Fitting a helical minibinder to a DUF3558 domain-containing protein

A site that mixes aromatic and aliphatic side chains with charged groups and exposed backbone poses a double problem. A binder has to cover the greasy surface closely while providing partners for the polar groups it takes away from water. Here the site belonged to a DUF3558 domain-containing protein from Actinomycetes, and the binder was a minibinder of 65 residues.

Target sequence: MDASASAIASAIKAGVPTSGDIVQITEDNDPNNVIGRPTGYADAATLYDSRVSCDELGAECGASIEIWGDPAAAQARMDYIQEILGSTTVLGTEYDYVRGNAIIRVTGELKPSEAAEYEAAIDGYLGAPTE

Starting binder sequence: MTRQDREEFKRRMLAIFLEADEDKKIESTDSLIFDVRKMLHDAGGNDPELKELLDVFSRLRARLR

The two are predicted to dock like this:
Amino acid sequence: MDASASAIASAIKAGVPTSGDIVQITEDNDPNNVIGRPTGYADAATLYDSRVSCDELGAECGASIEIWGDPAAAQARMDYIQEILGSTTVLGTEYDYVRGNAIIRVTGELKPSEAAEYEAAIDGYLGAPTE
Amino acid sequence: MTRQDREEFKRRMLAIFLEADEDKKIESTDSLIFDVRKMLHDAGGNDPELKELLDVFSRLRARLR
């Protein structure tokens, strides 16, 4: 899969009416400081959702799309996130979707029915997961 | 603990996965433990959310070595 983070964000935005601006993550604005480094995601974008408020970037703002080096790396990212958030209630939750080398991280502030809008848009653009 | 503190701890903990090597993961986890211990001390040792985060971070640390 060759889709960029911003292309995925744009496709999701077309299917999620409450979504707003898309911000490309760069070396200058990356909260995790991994863009341009040899590890972590190679590309990322923030997609805002008007149903949540945030002051910064990332999944808490709506969705964060991360592009990894291969599908196993994207899956390992999701596995880690869900393991940590499942180990405690204090850090909250999130809805994570892996498709190929992309992970789409959707804020847990949304209801399941609202997150389903994201999943439907993701599946419409990237296809549903195999198994 | 404030919402802003919770969101920052979440980001920092999830970012440990992004570290290049185990020594850096250990460093970041130790920093989290130090910060949450300080906040717990400043809160009088009785904040249940901070106690739970300390436990979570400590379990993660144990897995690293």

All structures were modeled, so every effect on binding is a prediction rather than a measurement. Each mutant was made from the best binder so far, called the parent.

The first mutation, F17Y, added a hydroxyl to a ring on the binder's first helix that lay against target W68, A76, R77 and Y80. With it, the target was predicted to be held more weakly. The tyrosine touched only target Y80 and I84, and binder R11 lost its hydrogen bonds. The pocket probably could not accommodate the hydroxyl.

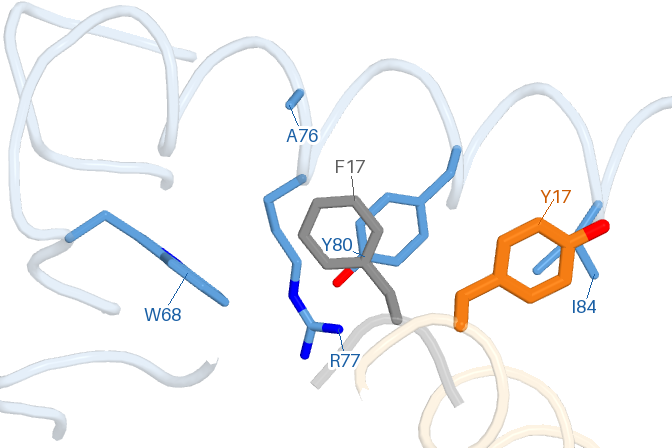
F17Y, with the old side chain in gray, the new one in orange, and target W68, A76, R77, Y80 and I84 in blue. The close-ups each come from a single predicted structure, whose polar contacts are dashed; the description keeps to bonds found in a majority of the models.

R63E reversed a charge on the binder's third helix that had formed a salt bridge with target E83. For this binder, the mutation was computed to be binding-neutral. The glutamate found no lasting partner, which suggests that the bridge was worth little, as is common for ion pairs exposed to water.

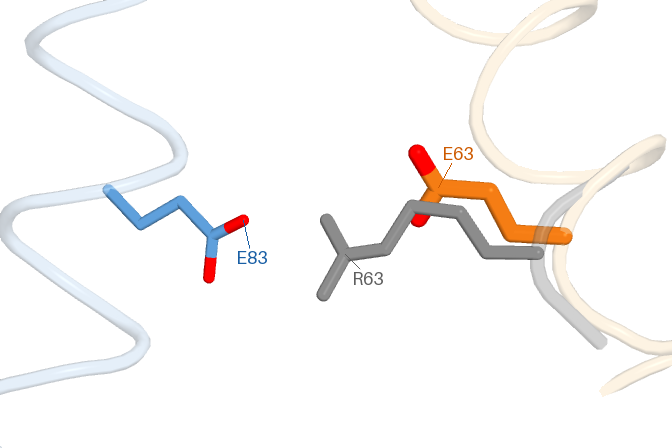
R63E beside target E83.

R11Q shortened a first-helix arginine that hydrogen-bonded to target N32 and the backbone of target P31. This mutant's predicted grip was looser than the parent's. Glutamine made neither bond and only grazed target E56 and E60, so arginine's reach and hydrogen-bond donors probably mattered.

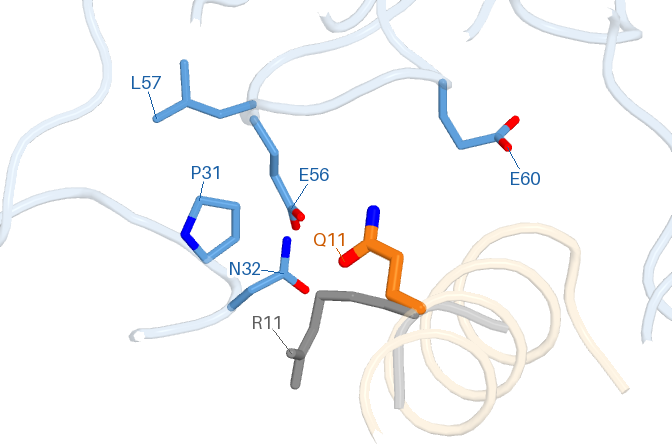
R11Q with target P31, N32, E56 and E60.

E7K reversed the charge of a first-helix glutamate resting against target E60. The mutant outperformed the parent in modeled binding and became the new parent. The lysine still lay against target E60, while binder Q4 gained a hydrogen bond to target E56 and binder K10 settled against target L91. Replacing an acid beside another acid likely relieved repulsion.

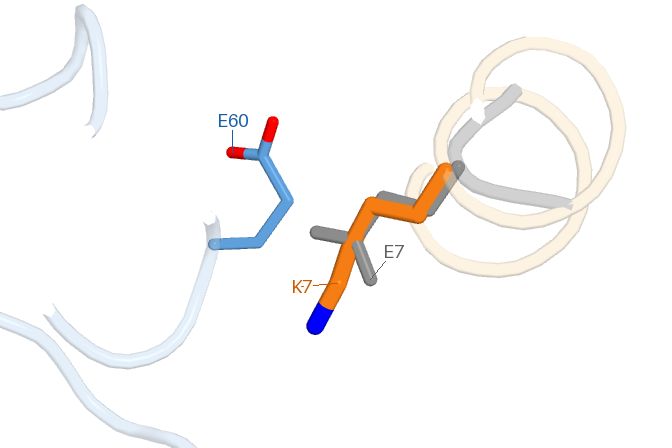
E7K beside target E60.

L14Y/A20S changed a first-helix leucine, which touched target I81 and I84 and bonded through its backbone to target R77, and a loop alanine that grazed target T39. Predicted recognition of the target was far poorer than in the parent. The tyrosine met target I81 and R105 but left I84 and R77, while the serine rested on target T39. A bulky polar ring may have fitted the aliphatic patch badly, though neither mutation was tested alone.

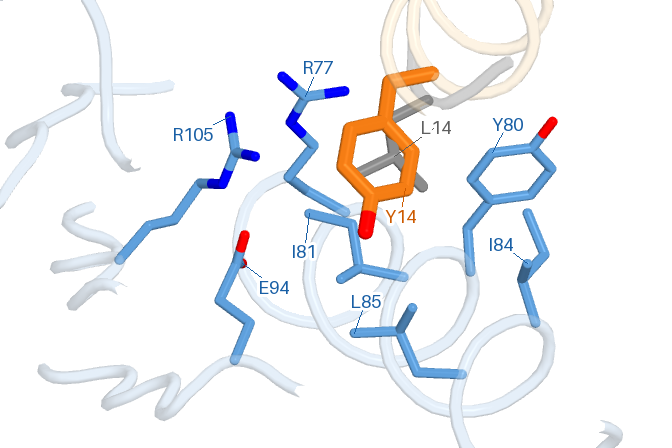
L14Y among target R77, I81, I84 and R105.

M1Q/R63E replaced the binder's first residue, which brushed target V90, along with the arginine paired with target E83. With both changes, the target was expected to be held more weakly. Neither new residue made steady contact, and binder R6 lost its hydrogen bond to the backbone of target V90. Since R63E had been neutral in the starting binder, suspicion fell on M1Q or the combination.

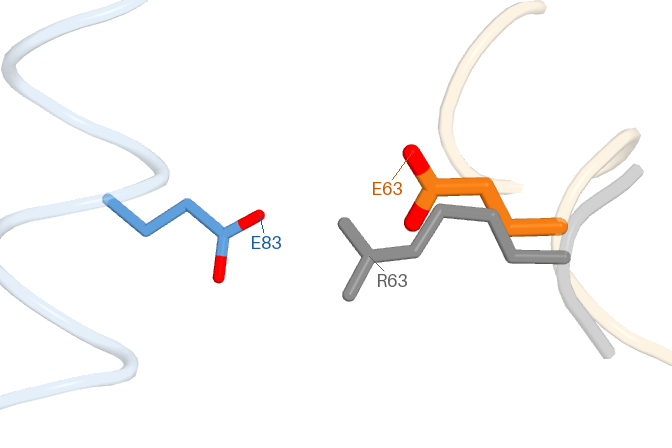
R63E, from M1Q/R63E, near target E83.

R6F/V56H replaced a first-helix arginine that lay on target V90 and bonded to its backbone, and a third-helix valine touching target T88. The pair was predicted to hinder binding severely. Phenylalanine covered target V90 and L91, and histidine hydrogen-bonded to target S87 and the I84 backbone, but binder K10 lost its salt bridge to target E94. The new contacts may have pulled the binder out of register, with either mutation a possible cause.

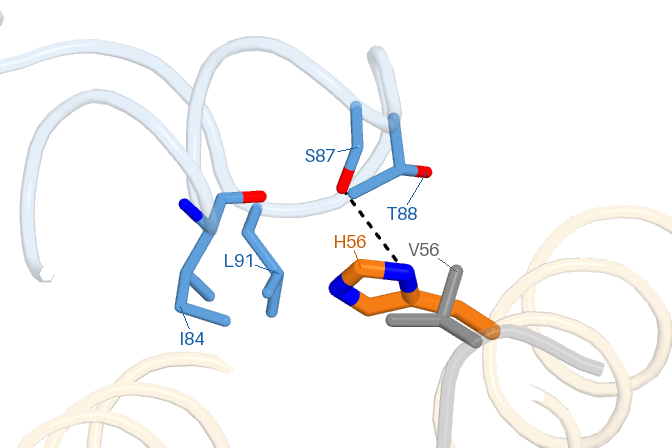
V56H with target I84, S87, T88 and L91.

A15Q/F17I altered a first-helix alanine that skimmed target N32 and the ring seated among target W68, A76, R77 and Y80. The modeled grip was looser than before. Glutamine bonded to the backbone of target N32, but binder R11 and L18 lost hold of that residue, and isoleucine reached only target Y80. An underfilled pocket and competition around the asparagine could both have contributed.

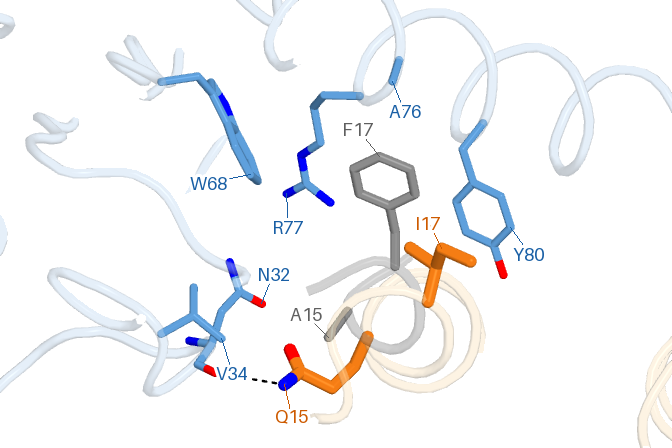
A15Q/F17I with target N32, W68, A76, R77 and Y80.

K10L removed a first-helix lysine that formed salt bridges with target E60 and E94, bonded to the target's T93 backbone, and lay along its L85 and L91. The mutant underperformed the parent in predicted binding. Leucine kept the contacts with both target leucines but none of the polar ones, so a greasy chain alone was apparently not enough.

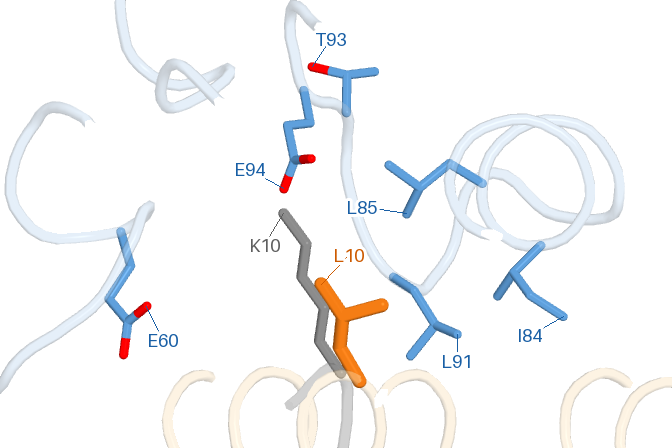
K10L among target E60, L85, L91, T93 and E94.

M13I/L14N changed first-helix neighbors that both touched target I84, with the leucine also touching target I81. Computed recognition was far poorer than in the parent. Isoleucine preserved methionine's contacts, whereas asparagine gave up the nonpolar packing for hydrogen bonds to target N32 and R77. Uncovering the target's isoleucines was a plausible cost, although this mutant could not separate the two mutations.

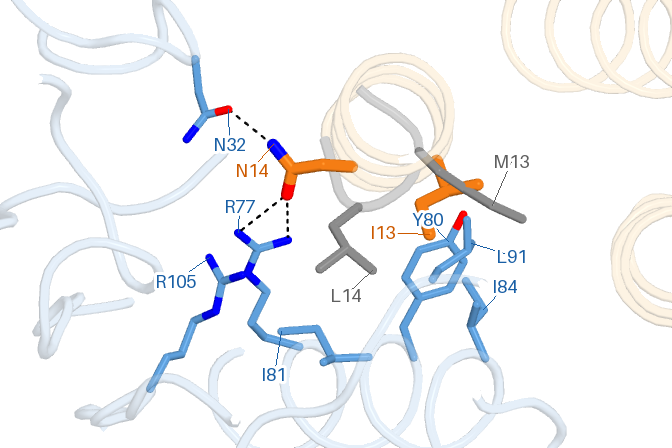
M13I/L14N with target N32, R77, Y80, I81 and I84.

R3Q neutralized an arginine near the start of the first helix that paired with target E109. The target was predicted to be held about equally tightly, and the parent was kept. Glutamine made no persistent contact, so this salt bridge also seemed dispensable.

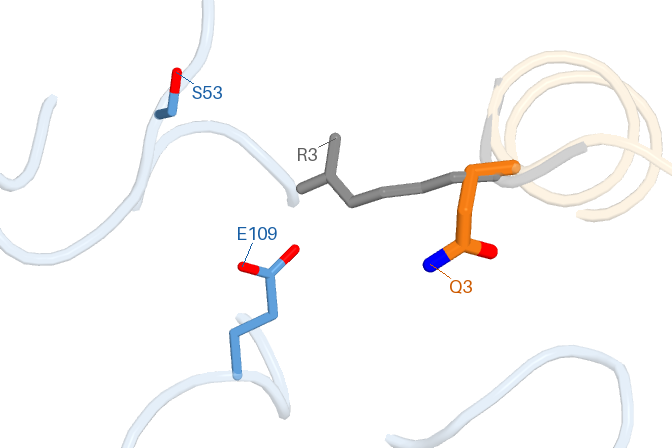
R3Q near target S53 and E109.

R6K kept the positive charge at the binder position that lay on target V90 and bonded to its backbone. The mutation was modeled as binding-neutral and was not carried forward. Lysine only brushed target V90 and L91, suggesting that the backbone bond was not essential by itself.

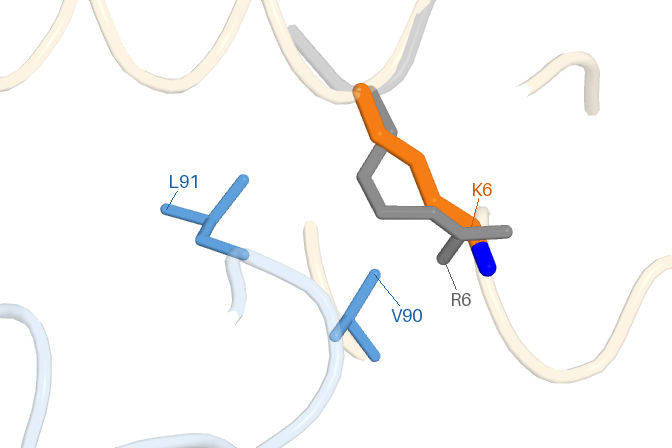
R6K beside target V90 and L91.

R11Q/A15S changed the arginine bonded to target P31 and N32, together with the alanine at the edge of that asparagine. The mutant's expected grip was looser than the parent's. Both new side chains hydrogen-bonded to target N32, but the bond to target P31 vanished, as did one from binder L18's backbone to target T39. The result resembled R11Q alone, and short polar residues seemed unable to stand in for arginine.

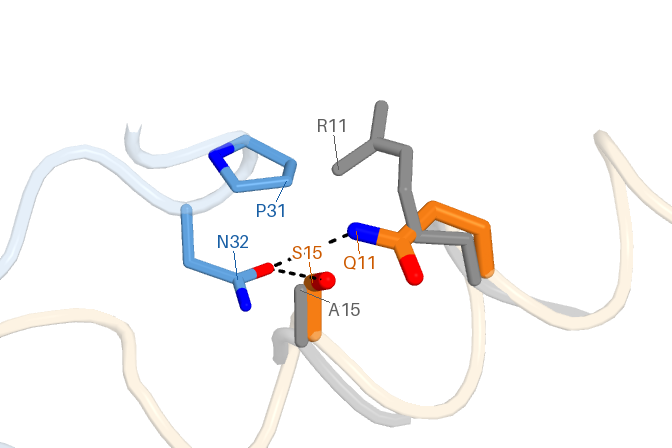
R11Q/A15S with target P31 and N32.

M13I/I16V replaced the methionine that touched target I84 and bonded through its backbone to target Y80, and trimmed a first-helix isoleucine that grazed the same tyrosine. This binder outperformed the parent in predicted binding, so both mutations joined E7K in a new parent. The new residues kept the old contacts, and binder L14 now also lay against target Y80. The helix may have seated more snugly, but the contacts did not show which mutation helped. In hindsight, L14N looked the likelier culprit in M13I/L14N.

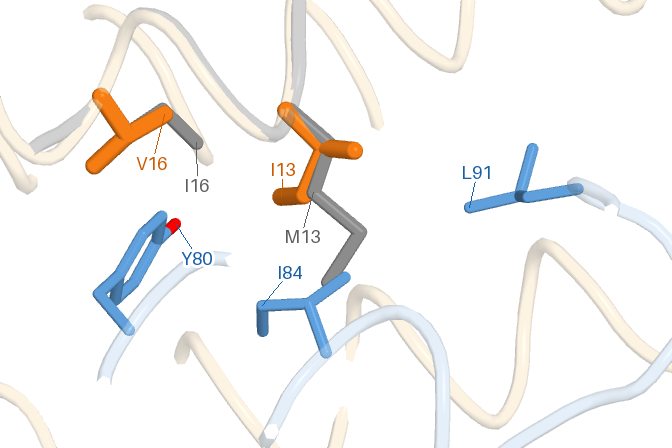
M13I/I16V with target Y80, I84 and L91.

K10R put a larger cation in place of the lysine bridging target E60 and E94. Predicted recognition was about equal to the parent's, and lysine stayed. Arginine retained both salt bridges and the bond to the target's T93 backbone, and traded packing on target L91 for a bond to its backbone. Taken with K10L, this suggested that the position needed a positively charged hydrogen-bond donor.

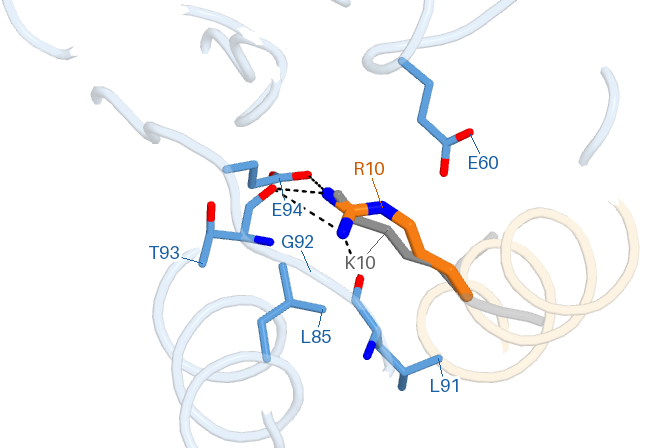
K10R among target E60, L85, L91, T93 and E94.

F17W enlarged the ring lying against target W68, A76, R77 and Y80. With tryptophan there, the target was computed to be held more weakly. The indole touched the same residues, but binder L18 lost target Y41, and binder E8 came near the like-charged target E56. The extra bulk may have shifted the helix, consistent with a pocket that suited phenylalanine better than tyrosine, isoleucine or tryptophan.

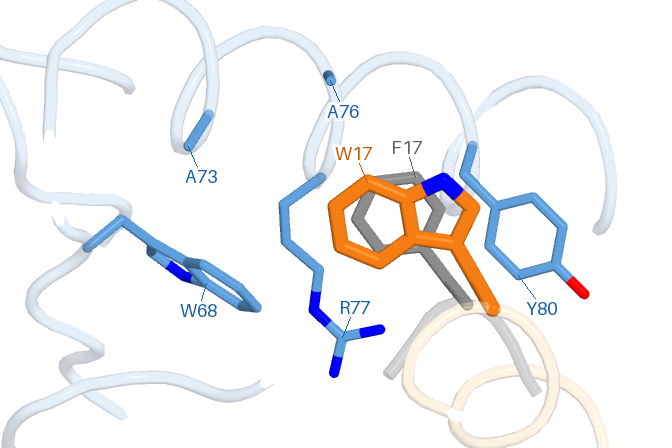
F17W among target W68, A73, A76, R77 and Y80.

K10R/A15N changed both the lysine paired with target E60 and E94 and the alanine skimming target N32. Together they were predicted to hinder binding. Asparagine bonded to target N32 while binder R11 lost its bond there, and the new arginine no longer bridged to target E94. Because K10R alone had been neutral, A15N was implicated, perhaps by competing with binder R11.

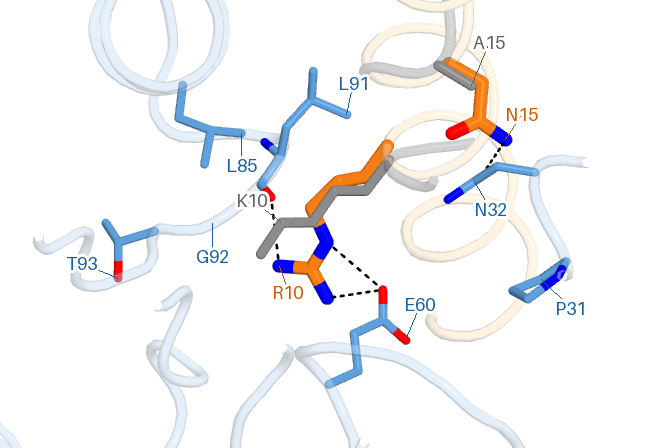
K10R/A15N with target N32, E60, L85 and L91.

L18V/L53E altered a first-helix leucine nestled among target N32, V34, Y41, W68 and R77, and a third-helix leucine covering target V90 and L91. The predicted grip was far looser than before. Valine's side chain reached only target V34 and W68, while glutamate stayed against target V90 and L91. Either a partly emptied pocket or a charge on a greasy surface could explain the loss.

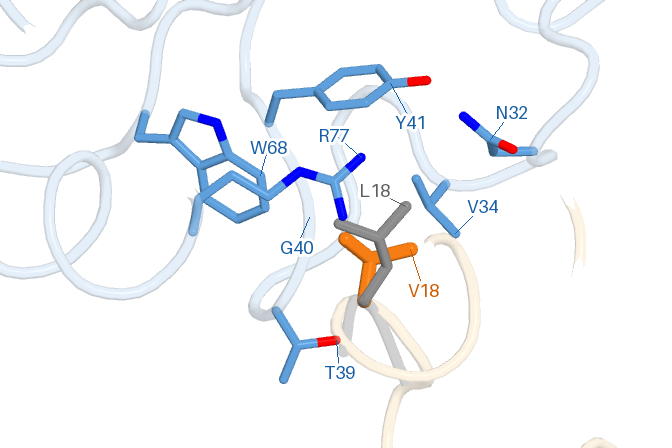
L18V among target N32, V34, Y41, W68 and R77.

A15M/E49D lengthened the alanine beside target N32 and shortened a third-helix glutamate resting on target V90. The mutant underperformed the parent in computed binding. Methionine lay against target N32 and aspartate stayed on target V90, but binder K10, L14 and F17 lost contacts with target T93, Y80 and W68, respectively. The methionine may have wedged the helix outward, though E49D could not be ruled out.

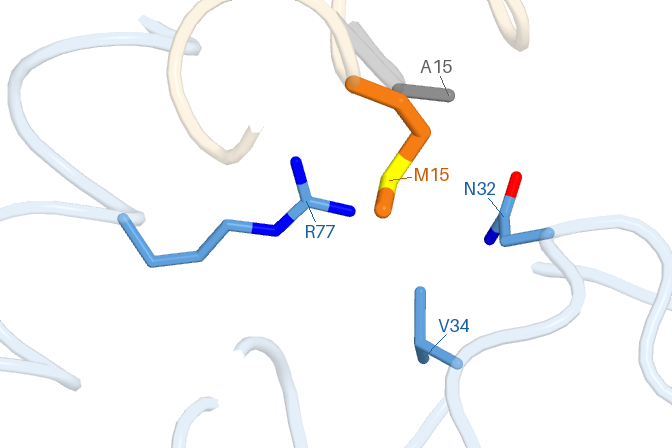
A15M with target N32, V34 and R77.

The best design overall was E7K/M13I/I16V. It was predicted to bind far better than the starting binder, and its interface was modeled with confidence.

Final binder sequence: MTRQDRKEFKRRILAVFLEADEDKKIESTDSLIFDVRKMLHDAGGNDPELKELLDVFSRLRARLR

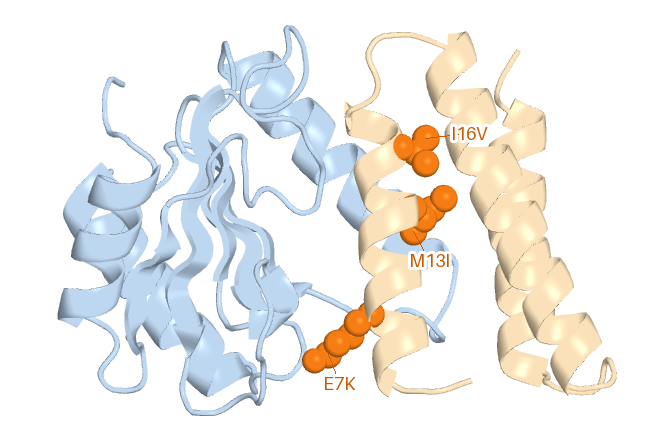
The whole final complex, with the target in pale blue, the binder in pale orange, and the side chains changed by E7K/M13I/I16V as orange spheres.

The predictions favored a binder whose first helix carried the interface with closely fitted nonpolar side chains. These were leucine at 14 against target Y80, I81 and I84, phenylalanine at 17 among target W68, A76, R77 and Y80, and leucine at 18 against target V34, Y41 and W68. Isoleucine at 13 and valine at 16 were favored as a pair, while leucine at 53 on the third helix covered target V90 and L91. Of these positions, only 17 was tested alone.

The favored polar residues were lysine rather than glutamate at binder position 7 beside target E60, lysine or arginine at 10 to meet target E60 and E94, and arginine at 11 to reach target P31 and N32. The salt bridges from binder R3 and R63 seemed individually optional, and position 6 accepted lysine.

The predictions argued against enlarging binder F17 or removing the charge at 10 or 11. On the weaker evidence of double mutants, they also argued against polar residues at 14 or 53, a smaller side chain at 17 or 18, aromatic rings at 6 and 56 together, and anything larger than alanine at 15. New hydrogen bonds were not expected to improve binding when they came at the cost of established packing or a neighbor's contacts.